# Tuning an antibody Fv against a lipocalin-like protein from Cytophagales

An arginine stands out at this site: it projects from a beta strand and meets both chains of the starting antibody Fv. It belongs to our target, a lipocalin-like domain-containing protein from Cytophagales.

Target sequence: MKRFYLAIFISFALLSGCKDDEPGKEEVQVNNLSKTWSLGADGYVMVNSQDISYDYSEFSIRFSDAGGDKVYYVTNGHYAFPAAIDTWNFTDQNFEEVVRHVDGTVMETNVENNTLTIRFNIPQPSNGKLQGGFGDFEFYLTEYK

Starting Fv: VH: EVKLVESEGGLVQPGSSMKFSCTASGFTFSNYWMAWVRQVPGKGLEWVANIYDNGGNADYLDSLKSRFIISRDNAKNILYLQMSSLKSEDTATYYCARLTPPFSFEYWGQGTTLTVSS VL: DIVMTQSQKFMSTSVGDRVSVTCKASQNIKDELAWYQQKPGQSPKALIYSADSRASGVPDRFTGSGSGTDFTLTINNVQSEDLAYFCQQFLRARATFGGGTKLEIK

Folding the sequences together gives this model.
Amino acid sequence: MKRFYLAIFISFALLSGCKDDEPGKEEVQVNNLSKTWSLGADGYVMVNSQDISYDYSEFSIRFSDAGGDKVYYVTNGHYAFPAAIDTWNFTDQNFEEVVRHVDGTVMETNVENNTLTIRFNIPQPSNGKLQGGFGDFEFYLTEYK
Amino acid sequence: EVKLVESEGGLVQPGSSMKFSCTASGFTFSNYWMAWVRQVPGKGLEWVANIYDNGGNADYLDSLKSRFIISRDNAKNILYLQMSSLKSEDTATYYCARLTPPFSFEYWGQGTTLTVSS
Amino acid sequence: DIVMTQSQKFMSTSVGDRVSVTCKASQNIKDELAWYQQKPGQSPKALIYSADSRASGVPDRFTGSGSGTDFTLTINNVQSEDLAYFCQQFLRARATFGGGTKLEIK
Repeated sequence: MKRFYLAIFISFALLSGCKDDEPGKEEVQVNNLSKTWSLGADGYVMVNSQDISYDYSEFSIRFSDAGGDKVYYVTNGHYAFPAAIDTWNFTDQNFEEVVRHVDGTVMETNVENNTLTIRFNIPQPSNGKLQGGFGDFEFYLTEYK
Repeated sequence: EVKLVESEGGLVQPGSSMKFSCTASGFTFSNYWMAWVRQVPGKGLEWVANIYDNGGNADYLDSLKSRFIISRDNAKNILYLQMSSLKSEDTATYYCARLTPPFSFEYWGQGTTLTVSS
Repeated sequence: DIVMTQSQKFMSTSVGDRVSVTCKASQNIKDELAWYQQKPGQSPKALIYSADSRASGVPDRFTGSGSGTDFTLTINNVQSEDLAYFCQQFLRARATFGGGTKLEIK
């Protein structure tokens, strides 16, 4: 999955005709994400299809746009989330791809009912880090109330 | 049982330095954000600083940033607050607190009192 | 910085009463507000998070409501030990607290 997904082309082509109808779509997706997410009983973390959930047992992430900026807050993020607090923005027309500021990583998000799946790649560092520090990550999370 | 225990407080003169510690038990300390919050007797609460779970970053109340340093030792489960150039307005009870999702101060120590007086 | 205002510093009430403690944020914080109780000589205790969700072990006589800038903690069946209440916001991990509301129990 190494197609170059720059939302630049998409965003310009899409805003031309229906901007008043579109505020609900982005706002809906922001509201869907703007919860606290943790592994819970059914959640997991995979890197390169290897289950590493044990290292993330206390992981949580909360997305928020309260206060006007899109921010997320992370606990127990280890190498997968190098910043405990960071800004984010959507990069696609469906408001499902999220770029984070700390390293420019684009995270594919899917919210279904009370679950959130986050997928992204962290490239191999030039200095060898621990095996769980890079690769193709998948977080499968549930809403924490 | 989550437990947070602050070090003994003290009476110091203006311009002095002081360091508080907070010993944590009953949870995996390195997985949580920690904070200091202070309270002048009979008054409200004032957030002092946060430190993130890996100890790499911290945030401070802007007025305290030049004089206060929050730090942590994850191997010993200890949170610290180093305070320098102390002023009379720093007189307060200082609480160690754990930040709990969704990012509230659910666990607090018993507090330790700093008095800055000539 | 976000200022949290509790306009009533003191409120007189009686055991068994229903009391509403209010809190106003200087800007929209959506539902990202917590309430705390503090008894004399004790550290604060979390009551409500996310504006309306009770913390573990908190009795249902405490109810949080509101969103945006205006928030209310409703206390039903006030008891002789109910003393001081503080609101708190946490945008960008930079907490600020309201000045507190102290109940004077008759």

Every structure here is modelled, and every verdict on binding is computed from those models rather than measured. Antibody residues are marked heavy or light, and all others belong to the target. Numbering runs sequentially along each chain, without an antibody numbering scheme.

That arginine, Arg62, starts out salt-bridged to light Asp31 and light Glu32, with heavy Pro102 and heavy Phe103 against it. Nearby, heavy Trp33 lies across Tyr73, Thr75 and Ala84.

## Round 1: heavy Asn31 to Ser, heavy Pro102 to Ala

Heavy Asn31, in CDR-H1, rests against Glu58 and Asn76, while heavy Pro102, in CDR-H3, touches Arg62. The predicted outcome is a gain of affinity, and this becomes the running best.

Serine keeps the same neighbours. Alanine contacts Tyr144 and hydrogen-bonds to Arg62 through its backbone, although light Asp31 loses its salt bridge. Removing the proline ring may let the loop settle differently, but neither mutation is tested alone.

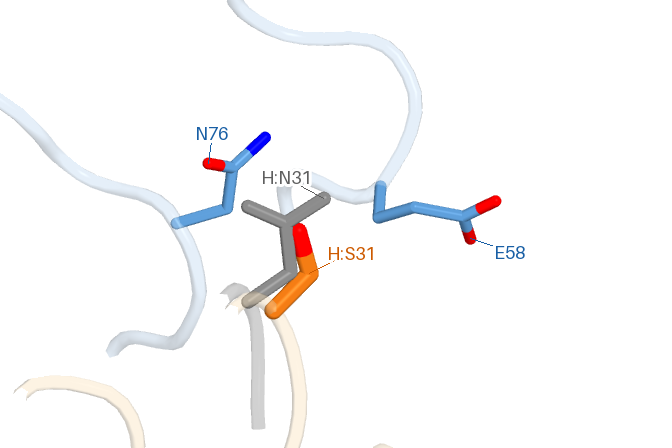
Heavy Asn31 to Ser beside Glu58 and Asn76, with the old side chain gray, the new one orange and target residues blue. Dashes in these pictures mark polar contacts in a single prediction; the text counts only contacts that most of the models share.

## Round 2: heavy Ser31 to Gln, heavy Tyr52 to Phe, light Phe90 to Trp

Heavy Ser31 touches Glu58 and Asn76, heavy Tyr52 (CDR-H2) covers Ala84 and Ile85, and light Phe90 (CDR-L3) grazes Arg62 and Tyr73. Against the running best, predicted affinity decreases.

Phenylalanine keeps the tyrosine's packing, and tryptophan presses closer to Arg62 and Tyr73, but glutamine loses Asn76. Heavy Ala102 and heavy Phe103 lose contacts with Arg62, perhaps crowded by the bigger ring. The backbone hydrogen bond between light Asn28 and Gly67 also goes.

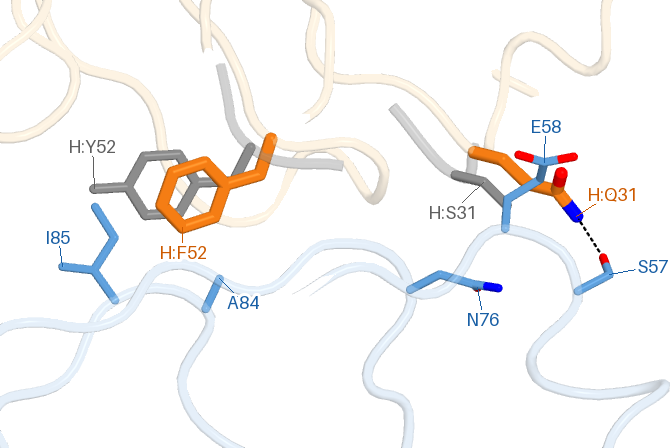
Heavy Ser31 to Gln and heavy Tyr52 to Phe, with Glu58, Asn76, Ala84 and Ile85.

## Round 3: heavy Gly56 to Lys, heavy Thr100 to Asn

Heavy Gly56 (CDR-H2) has no lasting target contact, and heavy Thr100 (CDR-H3) only brushes Tyr144. What this variant does to modelled binding is essentially nothing, so it is not carried forward.

Lysine finds no partner and asparagine stays marginal, as one might expect at the rim of an interface.

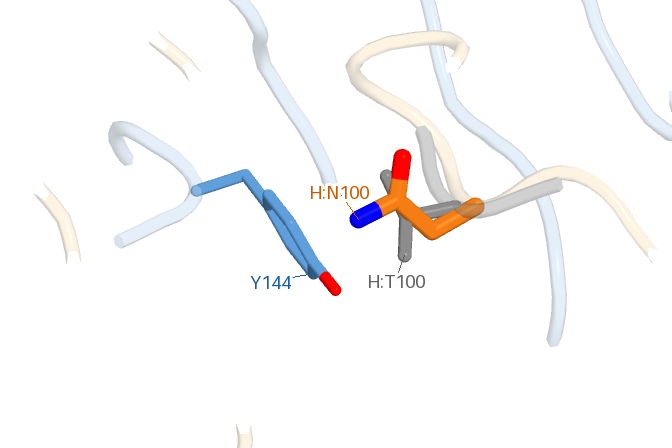
Heavy Thr100 to Asn beside Tyr144.

## Round 4: heavy Ser31 to His, light Tyr49 to Trp, light Ala93 to Tyr

Heavy Ser31 sits against Glu58 and Asn76, the framework residue light Tyr49 lies on Tyr144 and Lys145, and light Ala93 (CDR-L3) just reaches Tyr73 and Ile85. The prediction is a loss of affinity.

Histidine hydrogen-bonds to Glu58 and the new tyrosine meets Tyr73 and Ile85, but tryptophan loses Lys145. Hydrogen bonds from heavy Tyr32, heavy Ala102 and light Asn28 disappear, suggesting that the added bulk disturbs the wider fit.

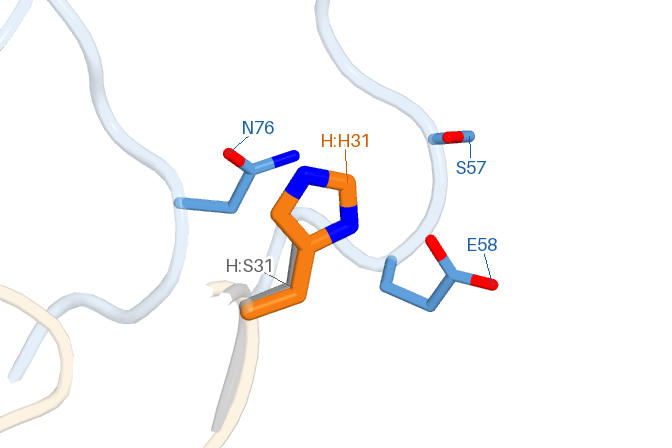
Heavy Ser31 to His near Ser57, Glu58 and Asn76.

## Round 5: heavy Pro101 to Ser, light Phe90 to Ser

Heavy Pro101 (CDR-H3) nestles against Ser60 and Tyr144, and light Phe90 skims Arg62 and Tyr73. Computed affinity falls sharply relative to the running best.

The complex cannot be placed reliably, so there are no new contacts to read. A rigid proline and an aromatic ring plausibly support their loops in ways that serine cannot.

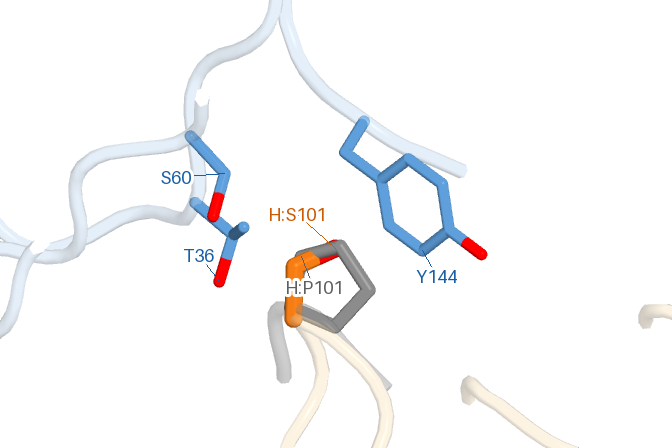
Heavy Pro101 to Ser with Thr36, Ser60 and Tyr144.

## Round 6: light Gln27 to Asn, light Ala93 to Tyr

Light Gln27 (CDR-L1) makes glancing contact with Gly67, as light Ala93 does with Tyr73 and Ile85. This pair is predicted to reduce binding greatly.

Asparagine has no stable partner, while tyrosine again lies against Tyr73 and Ile85. These contacts do not explain so large a drop.

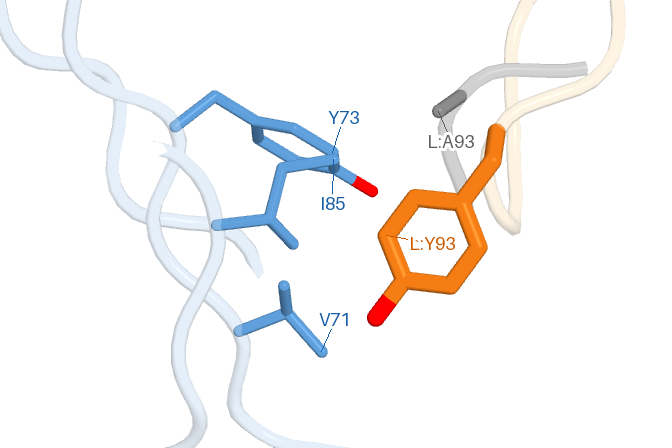
Light Ala93 to Tyr beside Val71, Tyr73 and Ile85.

## Round 7: light Phe90 to Ile, light Leu91 to Asn

Light Phe90 sits at the edge of Arg62 and Tyr73, and its neighbour light Leu91 covers Ala66 and Gly67. The expected result is a loss of affinity.

Isoleucine's backbone hydrogen-bonds to Arg62, but asparagine hardly engages anything. Light Asn28 loses its bond to Gly67, and light Lys30 comes off Ala66. Leucine's nonpolar surface may help seat this target loop.

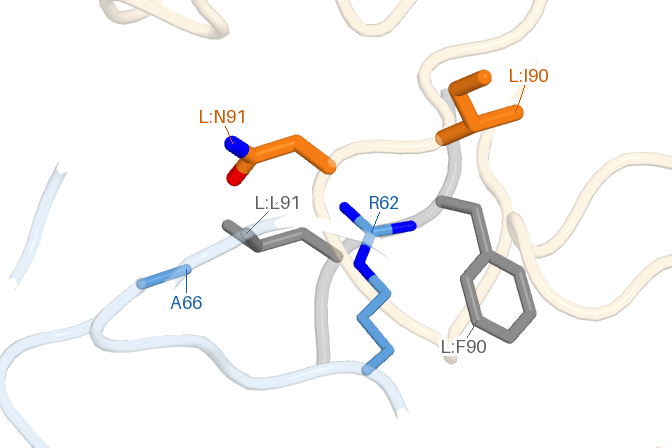
Light Leu91 to Asn and light Phe90 to Ile near Arg62 and Ala66, with the old binder overlaid on the new pose.

## Round 8: heavy Asn57 to Tyr, heavy Thr100 to Asn

Heavy Asn57 (CDR-H2) makes no consistent contact, and heavy Thr100 grazes Tyr144. Predicted affinity increases, giving a new running best.

Tyrosine reaches Ala84 and Ile85, a nonpolar patch suited to a ring. Heavy Tyr52 gives up Ile85 and bonds to the Gly77 backbone, heavy Trp33 bonds to Thr75, and light Asp31 regains Arg62 as CDR-H3 loosens there. Since heavy Thr100 to Asn also appears in the neutral round 3, tyrosine is the likelier contributor, though it is not isolated.

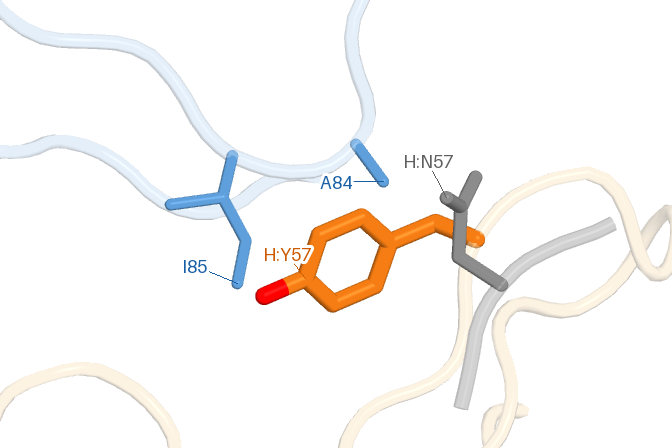
Heavy Asn57 to Tyr beside Ala84 and Ile85.

## Round 9: heavy Tyr57 to Ala, heavy Ala102 to Ser, light Arg92 to Ser

Heavy Tyr57 covers Ala84 and Ile85, and heavy Ala102 now only brushes Thr36 and Tyr144. Light Arg92 (CDR-L3) salt-bridges Asp69 while its backbone bonds to Tyr73. The variant weakens modelled binding severely.

Heavy Ser102 hydrogen-bonds to Thr36 and Arg62, but heavy Ala57 reaches nothing and light Ser92 keeps only the backbone bond. The new bonds probably cannot repay the lost packing and charge pairing.

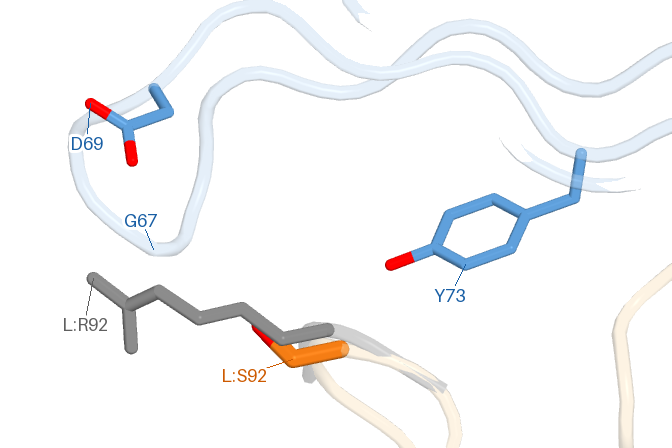
Light Arg92 to Ser with Gly67, Asp69 and Tyr73.

## Round 10: light Asp31 to Arg, light Ala93 to Tyr

Light Asp31 (CDR-L1) pairs with Arg62, and light Ala93 now rests on Tyr73. The computed outcome is a loss of affinity.

The new arginine has no steady partner, unsurprising where an acid faced a positive charge. Tyrosine adds Ile85, while heavy Tyr57 loses Ala84. Light Tyr93 has now featured in three losing variants, which makes it suspect despite its extra packing.

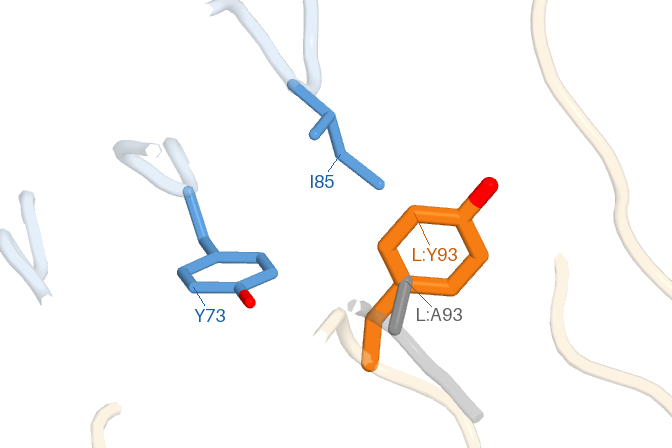
Light Ala93 to Tyr next to Tyr73 and Ile85.

## Round 11: light Tyr49 to Phe, light Ser53 to Arg

Light Tyr49 lies on Tyr144 and Lys145 and hydrogen-bonds to the latter's backbone. Light Ser53 (CDR-L2) just reaches Lys145. Predicted affinity is about maintained, and the running best stays.

Phenylalanine preserves the packing without the bond. Arginine salt-bridges Glu143 but sits near the positive Lys145, so gains and costs may cancel.

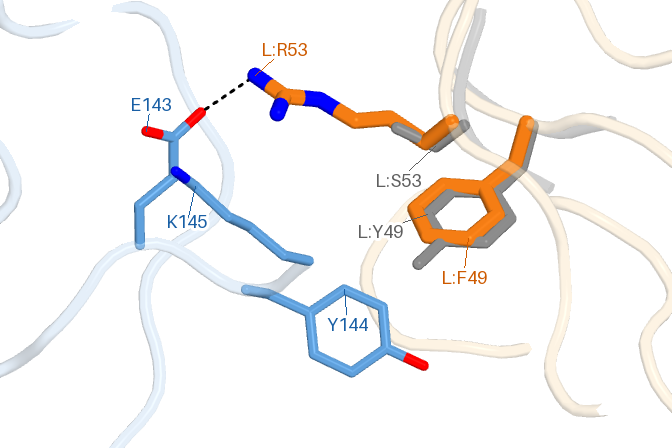
Light Tyr49 to Phe and light Ser53 to Arg, with Glu143, Tyr144 and Lys145.

## Round 12: heavy Tyr57 to Asn, heavy Asn100 to His, light Glu32 to Asp

Heavy Tyr57 lies over Ala84 and Ile85, and heavy Asn100 skims Tyr144. Light Glu32 (CDR-L1) leans on Arg62, salt-bridges it and hydrogen-bonds to Ser64. Together, these mutations cut expected binding steeply.

Histidine bonds to Tyr144, but heavy Asn57 leaves the nonpolar patch. Aspartate keeps the salt bridge while losing Ser64 and the packing on Arg62. It is one methylene shorter than glutamate, so reach may matter here as well as charge.

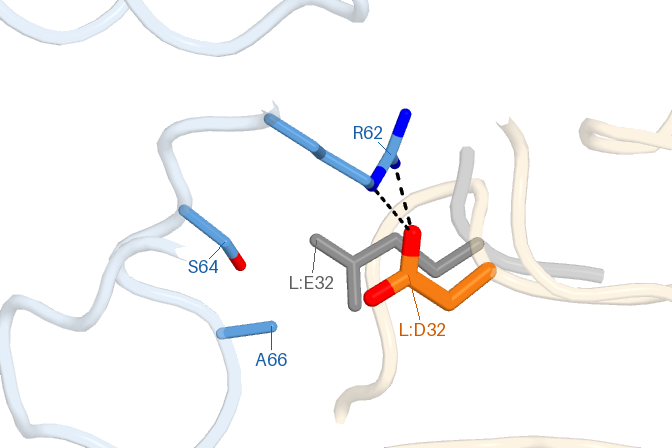
Light Glu32 to Asp near Arg62, Ser64 and Ala66.

## Round 13: heavy Ser31 to Ala, heavy Phe103 to Val

Heavy Ser31 touches Glu58, and heavy Phe103 (CDR-H3) meets Tyr73. A loss of affinity is predicted.

Alanine contacts Glu58 and Asn76, and valine still reaches Tyr73, yet heavy Tyr57 comes away from Ala84 and Ile85. The smaller side chains may change how the heavy chain sits.

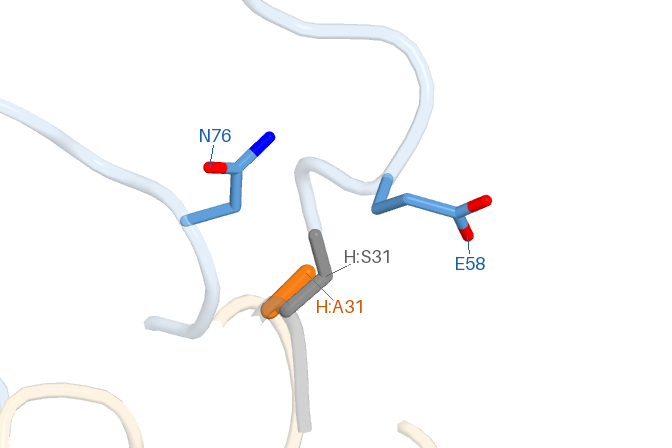
Heavy Ser31 to Ala beside Glu58 and Asn76.

## Round 14: heavy Asp53 to Leu, light Asn28 to Phe

Heavy Asp53 (CDR-H2) hydrogen-bonds to the Asn76 backbone, and light Asn28 (CDR-L1) pairs backbone to backbone with Gly67. Compared with the running best, modelled affinity decreases.

Leucine rests on Thr75 and Asn76, while phenylalanine merely grazes Ala66 and Gly67. Both hydrogen bonds are gone, and nonpolar contact seems a poor substitute beside these polar backbone groups.

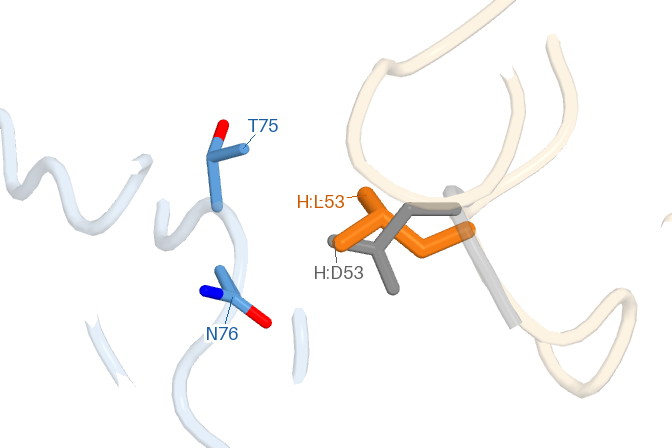
Heavy Asp53 to Leu with Thr75 and Asn76.

## Round 15: heavy Tyr32 to His, heavy Tyr52 to Asn, light Ala93 to Gly

Heavy Tyr32 (CDR-H1) hydrogen-bonds to Glu58, heavy Tyr52 touches Ala84 and bonds to the Gly77 backbone, and light Ala93 sits on Tyr73. The variant improves predicted binding and becomes the running best.

Histidine and glycine make only faint contact, and asparagine retains Ala84. Meanwhile, heavy Asp53 settles against Thr75 and heavy Phe103 returns to Arg62. Trimming bulk may let neighbours fit better, though the credit cannot be divided.

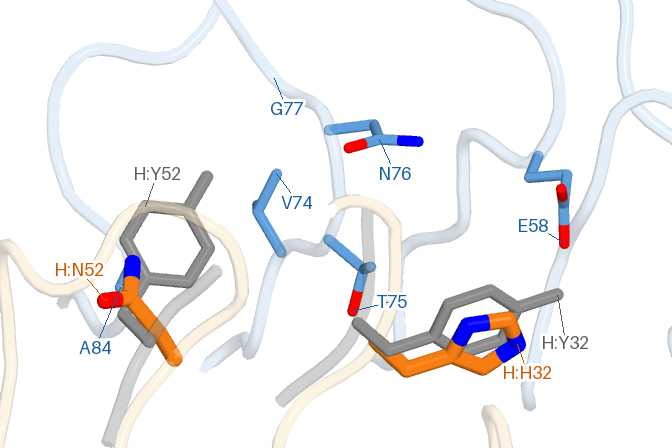
Heavy Tyr52 to Asn and heavy Tyr32 to His, with Glu58, Thr75, Gly77 and Ala84.

## Round 16: heavy Tyr57 to Asn, light Ile29 to Leu

Heavy Tyr57 covers Ala84 and Ile85, and light Ile29 (CDR-L1) brushes Ala66. The prediction is no real change in affinity, so the running best stands.

Leucine stays peripheral. Asparagine touches Ala84 this time, unlike in round 12, so the value of heavy Tyr57 may depend on neighbours such as heavy position 52.

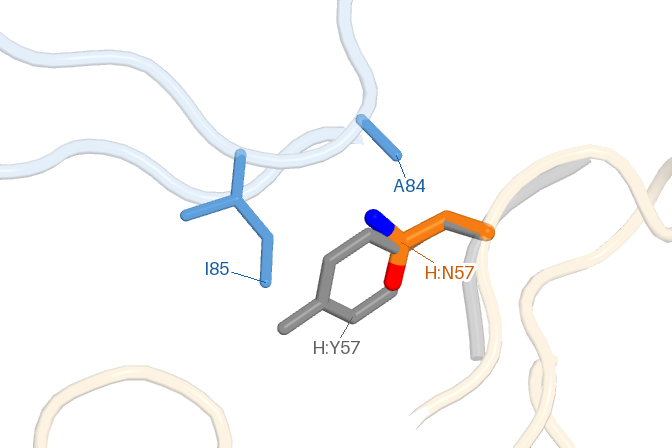
Heavy Tyr57 to Asn beside Ala84 and Ile85.

## The final design

The overall best comes from round 15 and is predicted to bind far better than the start. Its new residues are Ser31, His32, Asn52, Tyr57, Asn100 and Ala102 in the heavy chain, and Gly93 in the light chain.

Final Fv: VH: EVKLVESEGGLVQPGSSMKFSCTASGFTFSSHWMAWVRQVPGKGLEWVANINDNGGYADYLDSLKSRFIISRDNAKNILYLQMSSLKSEDTATYYCARLNPAFSFEYWGQGTTLTVSS VL: DIVMTQSQKFMSTSVGDRVSVTCKASQNIKDELAWYQQKPGQSPKALIYSADSRASGVPDRFTGSGSGTDFTLTINNVQSEDLAYFCQQFLRGRATFGGGTKLEIK

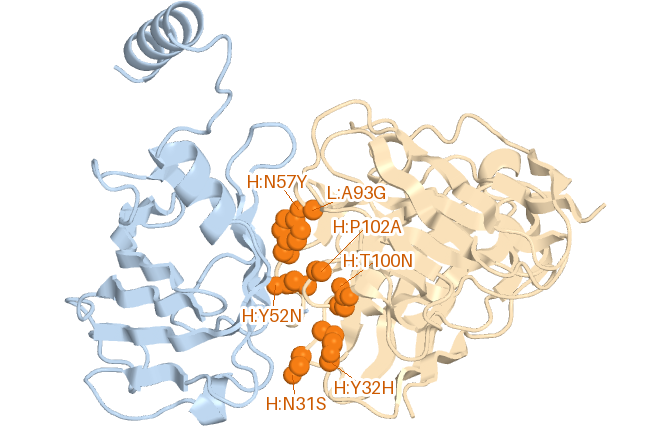
The whole final complex, with the target pale blue, the binder pale orange and side chains that differ from the start as orange spheres.

## What this target wants from a binder

The mutations come in groups, so preferences at single positions are inferences. On the light chain, the predictions favor long side chains of complementary charge: light Glu32 for Arg62 and Ser64, light Lys30 for Asp65, and light Arg92 for Asp69. They also favor nonpolar light Leu91 on Ala66, an intact backbone bond from light Asn28 to Gly67, phenylalanine at light 90, and tyrosine or phenylalanine at light 49.

On the heavy chain, rings carry much of the modelled interface: heavy Trp33 on Thr75, Ala84 and Ile85, heavy Pro101 on Ser60 and Tyr144, and heavy Phe103 on Arg62 and Tyr73. Around them, the predictions favor serine at heavy 31, alanine at heavy 102 and a hydrogen-bonding aspartate at heavy 53. Heavy Tyr57 suits the nonpolar patch but appears replaceable in the final setting.

They disfavor bulk at heavy 31 and light 93, a positive charge facing Arg62, and swapping hydrogen bonds to the target's backbone for nonpolar contact. Several losing variants gain contacts at the mutated residue, so check what each mutation costs elsewhere in the interface.